# Designing a nanobody against D,D-heptose 1,7-bisphosphate phosphatase

The surface this nanobody covers on D,D-heptose 1,7-bisphosphate phosphatase spans a helix face, a neighbouring strand and nearby loops, and mixes charged, polar and hydrophobic side chains. All structures and binding outcomes here are computed predictions, not measurements.

Target sequence: MADKISAVFLDRDGVVNKKIEMDYVKKWDEFEFLPDAISAIKLINDKNIPVYLITNQSGIGRGKMTQKALDIVHQKMGGALAKEGAHIDEIFVCPHAPEDNCDCRKPKPGLLLQAKEKYPEIDFKNSWFIGDSQIDVEAGKAVGCRTYLLKTSESLMKVVESLNL

Starting nanobody: QVQLQESGGGLVQAGGSLRLSCAASGSIDDEDRMGWYRQAPGKQRELLASIVGGKVLRYADSVKDRFTISRDNAKNTVYLQINSLKPEDTAVYYCNSHNLYITTAAGDYWGQGTQVTVSS

The two are predicted to dock like this:
Amino acid sequence: MADKISAVFLDRDGVVNKKIEMDYVKKWDEFEFLPDAISAIKLINDKNIPVYLITNQSGIGRGKMTQKALDIVHQKMGGALAKEGAHIDEIFVCPHAPEDNCDCRKPKPGLLLQAKEKYPEIDFKNSWFIGDSQIDVEAGKAVGCRTYLLKTSESLMKVVESLNL
Amino acid sequence: QVQLQESGGGLVQAGGSLRLSCAASGSIDDEDRMGWYRQAPGKQRELLASIVGGKVLRYADSVKDRFTISRDNAKNTVYLQINSLKPEDTAVYYCNSHNLYITTAAGDYWGQGTQVTVSS
């Protein structure tokens, strides 16, 4: 079978890094990679499959952090990935609070549609969206992605190994 | 702001090679992703290769093992070596710069493109 996985979409909080309950990662000192997250990303990279982050960051819209603060966190995350030979191909962010009624906040698929607009070769039906929340599953299903709901007890690496990449 | 200028395209026989260049005017940071794309008439634009700093991020499967992206920081230039060319590689080739850390739909910078035509 020559069916190729076109892309892997990942939520950030609760998939790549430890989620802060009822709060936000606002600076690098608050960011902690989940176990095996870096090696899972590297495994996808080694398969020559692009990895995109799809993340709601409502702390910006609620005035709890700035876009610049988020950019610094992502720059340092990228540096830490690079030290282990891994990378993320692009990050798509919704900065809005829920009350802003934007088109991009998950479970709406707007960020996935932005990715497709920029990378028209993305084939959603042959792509995975891995997230830790039902809003990730709903966003992925809205564009026809294969979806995986990552449980707190699961290793991202083991999940990625079980997928037919 | 950044301006990108591609060069090195042209007419080449199948099996041949070209080296495409993308010269940047202005600063390109180590965190900026540089990429090469192509678009044939009536087709969607396709990402071929990308590089951040000196590290290649990926190659498209369609060109893996035939194309090589590289960067010369001293010349502020990104290259795409395109080998073993086939008629289906005929397209306009574009250079792109994207700042990964500007995430609110910040604009990309694109060159005007350089034509590659591969004759059979």

Residues are numbered sequentially along each chain, not by an antibody scheme. Each design mutates the running best binder, initially the starting nanobody, and is compared with it.

## The binding loops and the target's helix

Problem: Binder Arg58, in CDR2, rests against target Pro50, and binder Tyr101, in CDR3, against the target's helical His74 and Gln75. If we introduce R58Y/Y101N, should we expect improvement?

Solution: No, expect a large decline. The variant cannot be placed reliably on the target. Small, polar asparagine probably cannot cover the helix as a tyrosine ring does, though R58Y may share the blame.

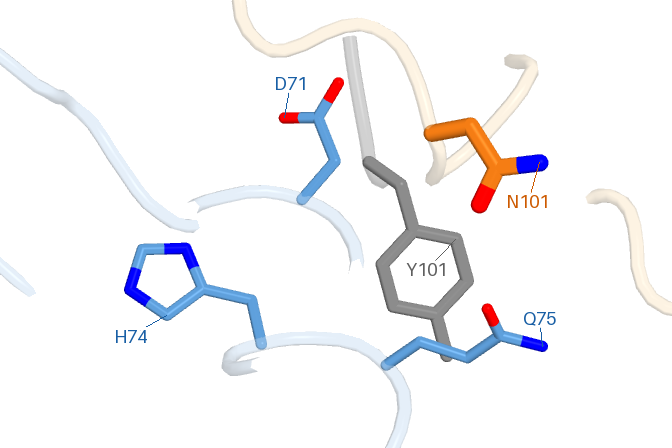
Y101N laid onto the earlier pose, with the old side chain gray, the new one orange, and target Asp71, His74 and Gln75 blue. Only one of the repeated predictions is pictured each time, with dashes for its possible hydrogen bonds; the description keeps to bonds found in a majority of the models.

Problem: Binder Asp29, in CDR1, makes no lasting contact with the target. Is binding better after D29N, or not?

Solution: It is predicted to be worse. Asparagine removes a negative charge and also stays clear of the target, so the contacts do not explain the decline.

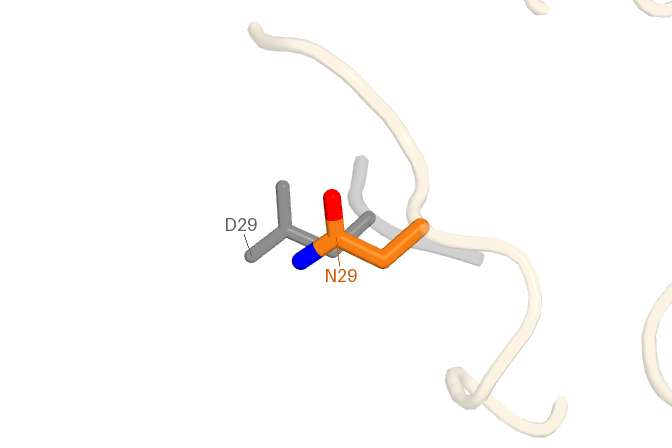
D29N, with no target residue near enough to draw.

Problem: Binder Leu57, in CDR2, leans on target His87. Binder Thr103, in CDR3, hydrogen-bonds to target Gln67 and touches Val93. Can you tell whether L57A/T103P affects binding?

Solution: It seems to: predicted binding weakens sharply, and no dependable arrangement emerges. Alanine offers less packing surface, while proline removes a hydroxyl and the backbone NH and constrains the loop. Either could be responsible.

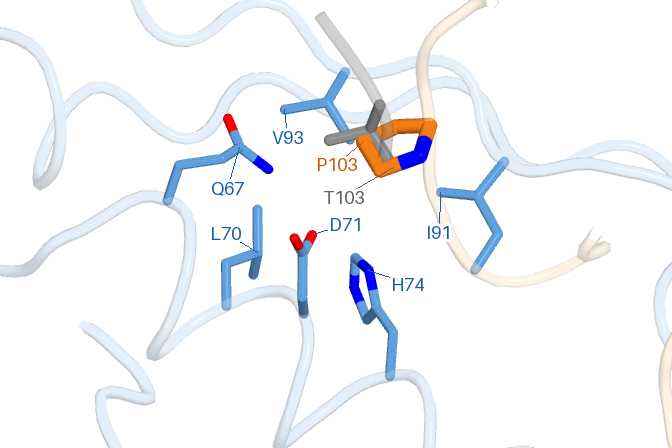
T103P among target residues including Gln67, Asp71 and Val93.

## Around the target's Glu90 and Lys118

Problem: Binder Arg33, in CDR1, forms a salt bridge with target Glu90 and hydrogen-bonds to target Tyr119 and the Asp89 backbone, close to the target's likewise positive Lys118. Binder His98, in CDR3, lies against Glu90 and hydrogen-bonds to it and Lys118. How would R33F/H98M change the interaction?

Solution: It would greatly weaken it, by prediction, leaving the binder's position uncertain. Phenylalanine and methionine cannot reproduce this polar network, which probably leaves the target's charged groups without partners.

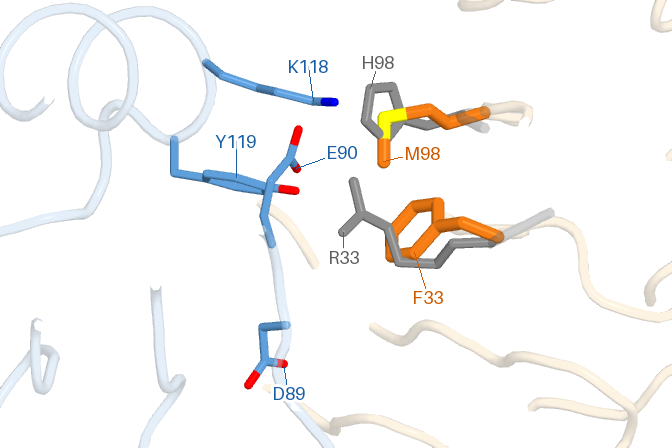
R33F/H98M laid onto the earlier pose, beside target Asp89, Glu90, Lys118 and Tyr119.

Problem: Binder Asp108, in CDR3, forms a salt bridge with target Lys118. Is the D108E variant worth pursuing?

Solution: Not for predicted binding, which is about unchanged, so the mutation is not kept. Glutamate makes the same bridge, suggesting that the flexible lysine accommodates either length of acid.

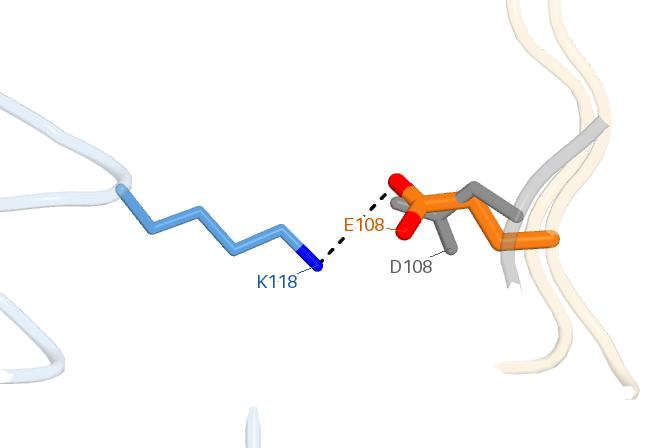
D108E beside target Lys118, with the old binder laid onto the new pose.

Problem: Binder Arg33 engages target Asp89, Glu90 and Tyr119, while binder Leu57 touches target His87. If we introduce R33K/L57N, should we expect improvement?

Solution: No, expect a steep decline, with no trustworthy model of the complex. Lysine keeps the charge but lacks arginine's reach and spread of hydrogen-bond donors, and asparagine makes a hydrophobic contact polar. Either might matter.

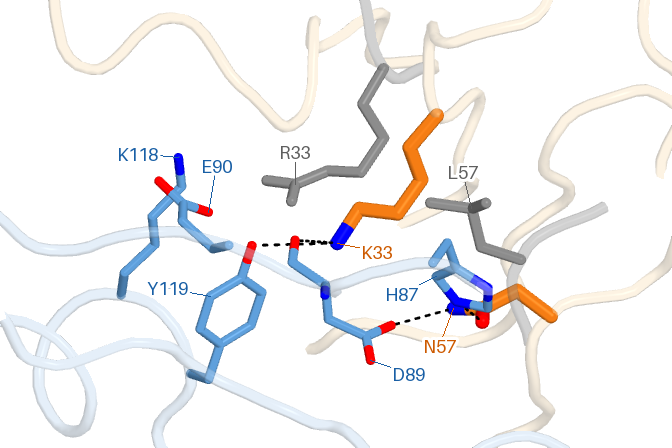
R33K/L57N with target His87, Asp89, Glu90, Lys118 and Tyr119.

## The target's helix and the loop beyond it

Problem: Binder Lys55, in CDR2, hydrogen-bonds to the backbone of target Gly85, and binder Thr103 meets target Gln67 and Val93. Is binding better after K55Y/T103S, or not?

Solution: Modelled binding is worse. The new tyrosine finds no stable partner, and the serine only grazes target Gln67, Asp71 and Val93. Loosening at both sites plausibly explains the decline.

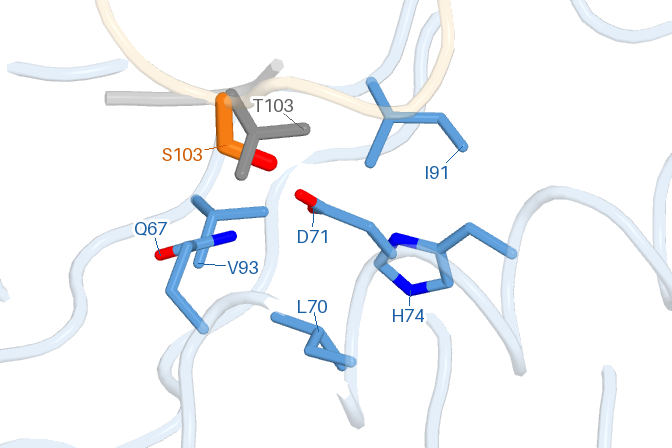
T103S among target residues including Gln67, Asp71 and Val93.

Problem: Binder Glu31, in CDR1, hydrogen-bonds to target Gln75, and binder Ile102, in CDR3, just brushes target Asp71. Does E31R/I102F affect binding?

Solution: It doesn't appear to in the prediction, and the starting nanobody remains the running best. Arginine scarcely reaches Gln75, while phenylalanine settles against Asp71. A lost hydrogen bond and added packing may cancel, or both may matter little.

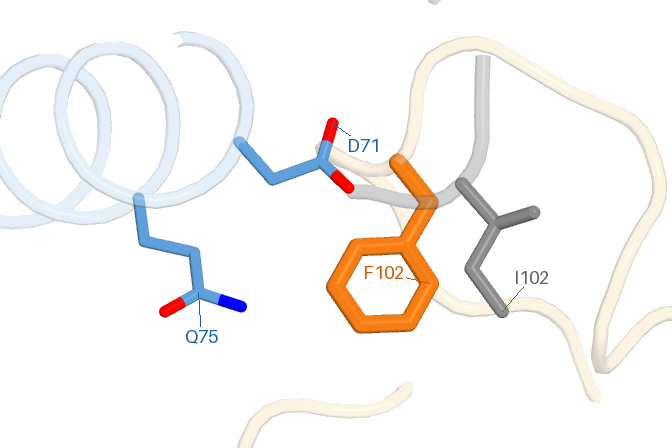
I102F beside target Asp71 and Gln75.

## The charged patch and its flanks

Problem: Binder Arg33 bonds to target Asp89, Glu90 and Tyr119, and binder His98 to target Glu90 and Lys118. How would R33S/H98K change the interaction?

Solution: It is predicted to strengthen it, and this design becomes the running best. Binder Ser33 makes no persistent contact, but Lys98 takes over arginine's role, with a salt bridge to target Glu90 and hydrogen bonds to Tyr119 and the Asp89 backbone, still near the positive Lys118. Elsewhere, binder Thr103 trades its hydrogen bond to target Gln67 for one from its backbone to target Asp71. The patch seems to favor a positive hydrogen-bond donor, which position 98 may present better.

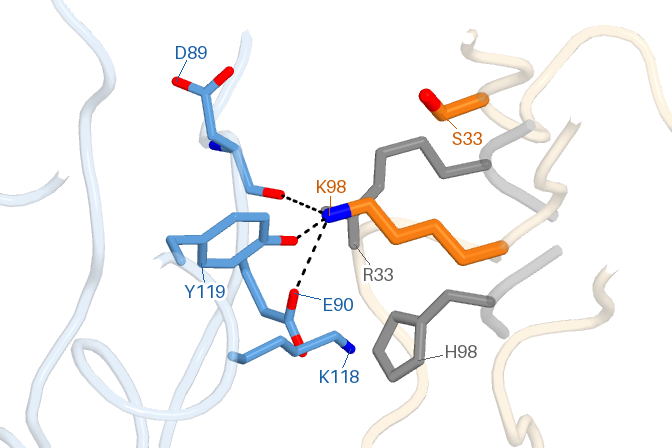
R33S/H98K with target Asp89, Glu90, Lys118 and Tyr119.

Problem: In the binder's CDR3, Thr104 rests on target Gln67, and Asp108 pairs with target Lys118. Is T104E/D108W worth pursuing?

Solution: No, it is predicted to bind far worse, and its placement is unresolved. Bulky tryptophan cannot form the salt bridge, and the new glutamate might be repelled by target Asp71.

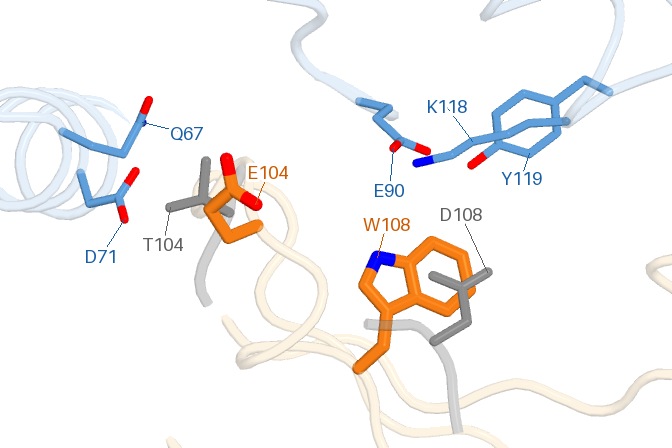
T104E/D108W with target Gln67, Asp71, Glu90, Lys118 and Tyr119.

Problem: Binder Ser33 has no regular partner, while binder Thr103 touches target Val93 and bonds through its backbone to target Asp71. If we introduce S33R/T103S, should we expect improvement?

Solution: No, expect no meaningful change, and neither mutation is kept. The restored arginine sits near target Lys118 and hydrogen-bonds to target Tyr119, a bond that binder Lys98 loses. The serine bonds to target Gln67 and still touches Val93, while binder Asp61 loses contact with target Lys4. Arginine appears redundant once the binder has Lys98.

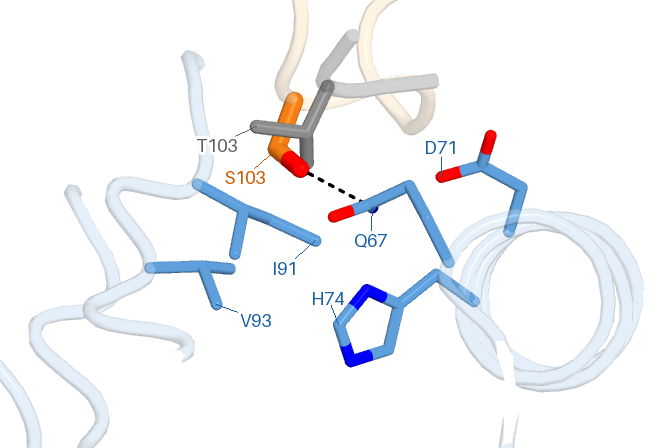
T103S with target Gln67, Asp71, His74, Ile91 and Val93.

## CDR2 and CDR3

Problem: Binder Tyr59, in CDR2, hydrogen-bonds through its backbone to target Asn48, and binder Asp108 bridges to target Lys118. Is binding better after Y59N/D108L, or not?

Solution: It is computed to be much worse, with no convincing bound position. A backbone bond need not depend on the side chain, so suspicion falls on leucine's inability to pair with lysine. Losing the tyrosine ring could also contribute.

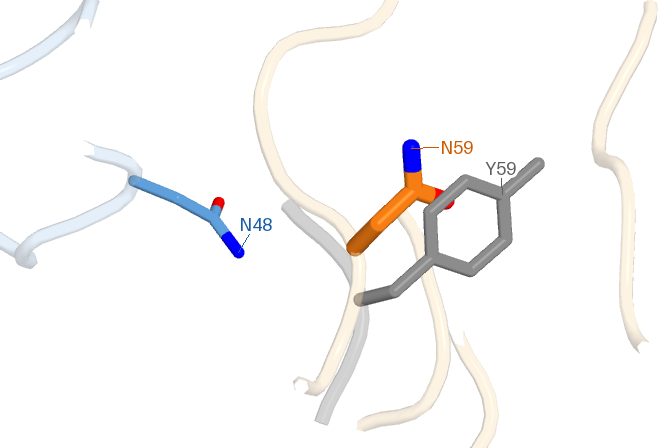
Y59N beside target Asn48.

Problem: Binder Val52, in CDR2, has no consistent target contact, and binder Asp108 pairs with target Lys118. Can you tell whether V52L/D108E affects binding?

Solution: It seems to: predicted binding improves, and both mutations join the running best. Glutamate keeps the salt bridge, leucine has no firm contact, and binder Thr103 regains its hydrogen bond to target Gln67. D108E alone is neutral in the starting nanobody, which hints at an indirect effect of leucine, but the background differs and the contacts do not settle the cause.

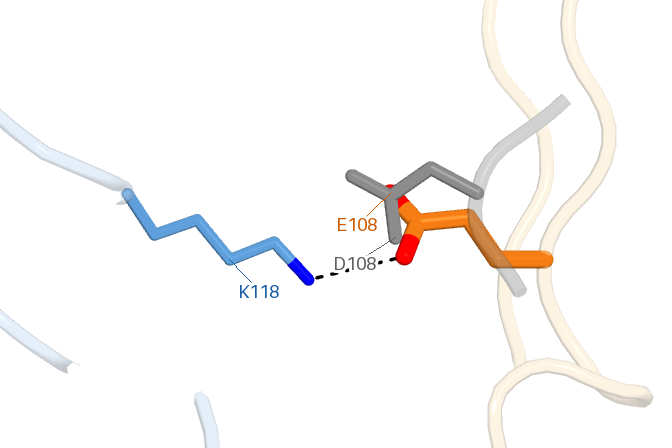
D108E beside target Lys118.

Problem: The backbone of binder Tyr59 bonds to target Asn48, and binder Leu100, in CDR3, lies against target His87. How would Y59W/L100G change the interaction?

Solution: It is expected to weaken it severely. Tryptophan keeps the backbone bond, and glycine forms a backbone-to-backbone hydrogen bond with target Ile91. However, leucine's packing is gone, and binder Ile102 no longer rests on target Asp71. Lost packing and a floppier loop may outweigh the new bond, though tryptophan's bulk could also hurt.

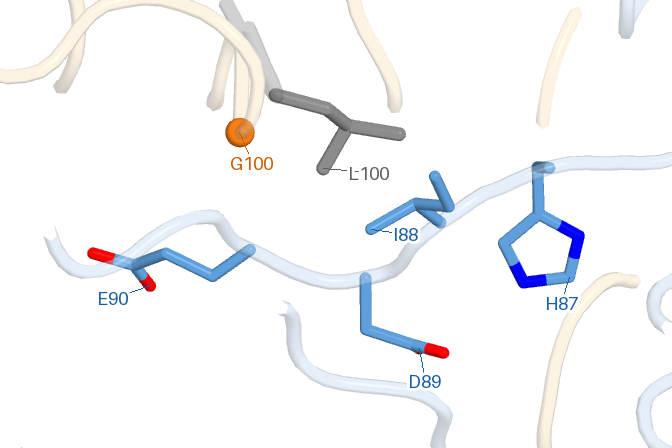
L100G with target His87, Ile88, Asp89 and Glu90.

## Around the target's Gln75 and Gly78

Problem: Binder Tyr101 now nestles among target His74, Gln75, Met77, Gly78, Leu81, Ile88 and Ile91, and hydrogen-bonds to the Ile88 backbone. Binder Glu108 pairs with target Lys118. Is Y101L/E108S worth pursuing?

Solution: No, predicted binding is far worse, and no reliable complex emerges. Leucine lacks tyrosine's ring and hydroxyl, and serine lacks glutamate's charge, so the design probably loses both a pocket anchor and a salt bridge.

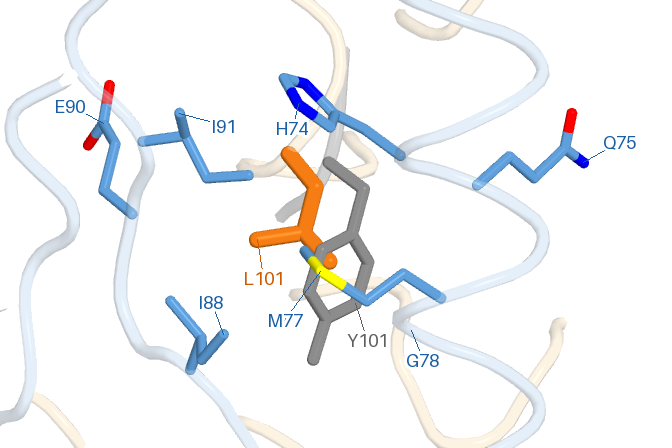
Y101L among target residues including His74, Gln75, Met77, Ile88 and Ile91.

Problem: In the running best, binder Glu31 no longer has a steady target partner. If we introduce E31L, should we expect improvement?

Solution: Yes, improvement is expected, and this becomes the running best. Leucine lies against target Gln75 and Gly78. Glycine leaves an open spot on a helix, which a hydrophobic side chain probably covers more favorably than a charged one.

Other contacts shift too. Binder Leu47 meets target Tyr119, binder Leu52 meets target His87, and binder Lys55 hydrogen-bonds to the backbone of target Asn45. Binder Gln44, Arg58 and Tyr59 release target Pro120, Pro50 and Asn48, respectively.

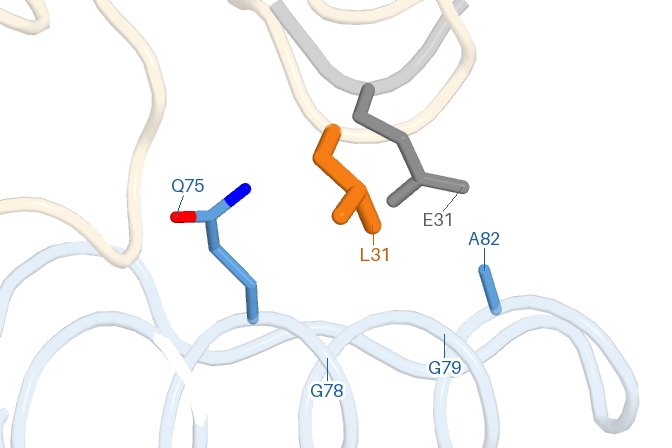
E31L with target Gln75, Gly78, Gly79 and Ala82.

## The whole interface

The best design overall carries E31L/R33S/V52L/H98K/D108E. It is predicted to bind far better than the starting nanobody, and its interface is modelled with confidence.

Final nanobody: QVQLQESGGGLVQAGGSLRLSCAASGSIDDLDSMGWYRQAPGKQRELLASILGGKVLRYADSVKDRFTISRDNAKNTVYLQINSLKPEDTAVYYCNSKNLYITTAAGEYWGQGTQVTVSS

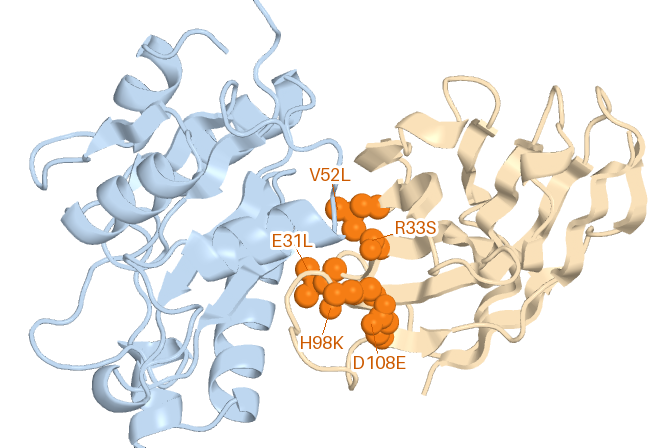
The final complex, with the target pale blue, the binder pale orange, and side chains that differ from the start as orange spheres.

At the target's charged patch, the predictions favor complementary charges: a lysine at binder position 98, which on introduction faces target Glu90, and an acid at 108, where either length can pair with target Lys118. Neither pairing is among the final model's main contacts, so their support comes from earlier designs. With Lys98 present, binder position 33 can be small.

Packing carries most of the final interface. The predictions favor binder Tyr101 between the target's helix and strand, Leu31 and Ile102 along that helix, and leucines at 52, 57 and 100 around target His87. Binder Thr103 and Thr104 suit target Gln67, while binder Lys55 reaches the target's Asn45 backbone and binder Arg58 forms a salt bridge with target Glu121.

The predictions disfavor making binder positions 33 and 98 both nonpolar, removing the acid at 108, replacing Tyr101 or Leu57 with smaller or more polar residues, and putting glycine at 100 or proline at 103. These warnings all come from paired mutations, so individual blame is uncertain. D29N is unfavorable on its own, so the predictions also favor keeping binder Asp29, even without a direct contact.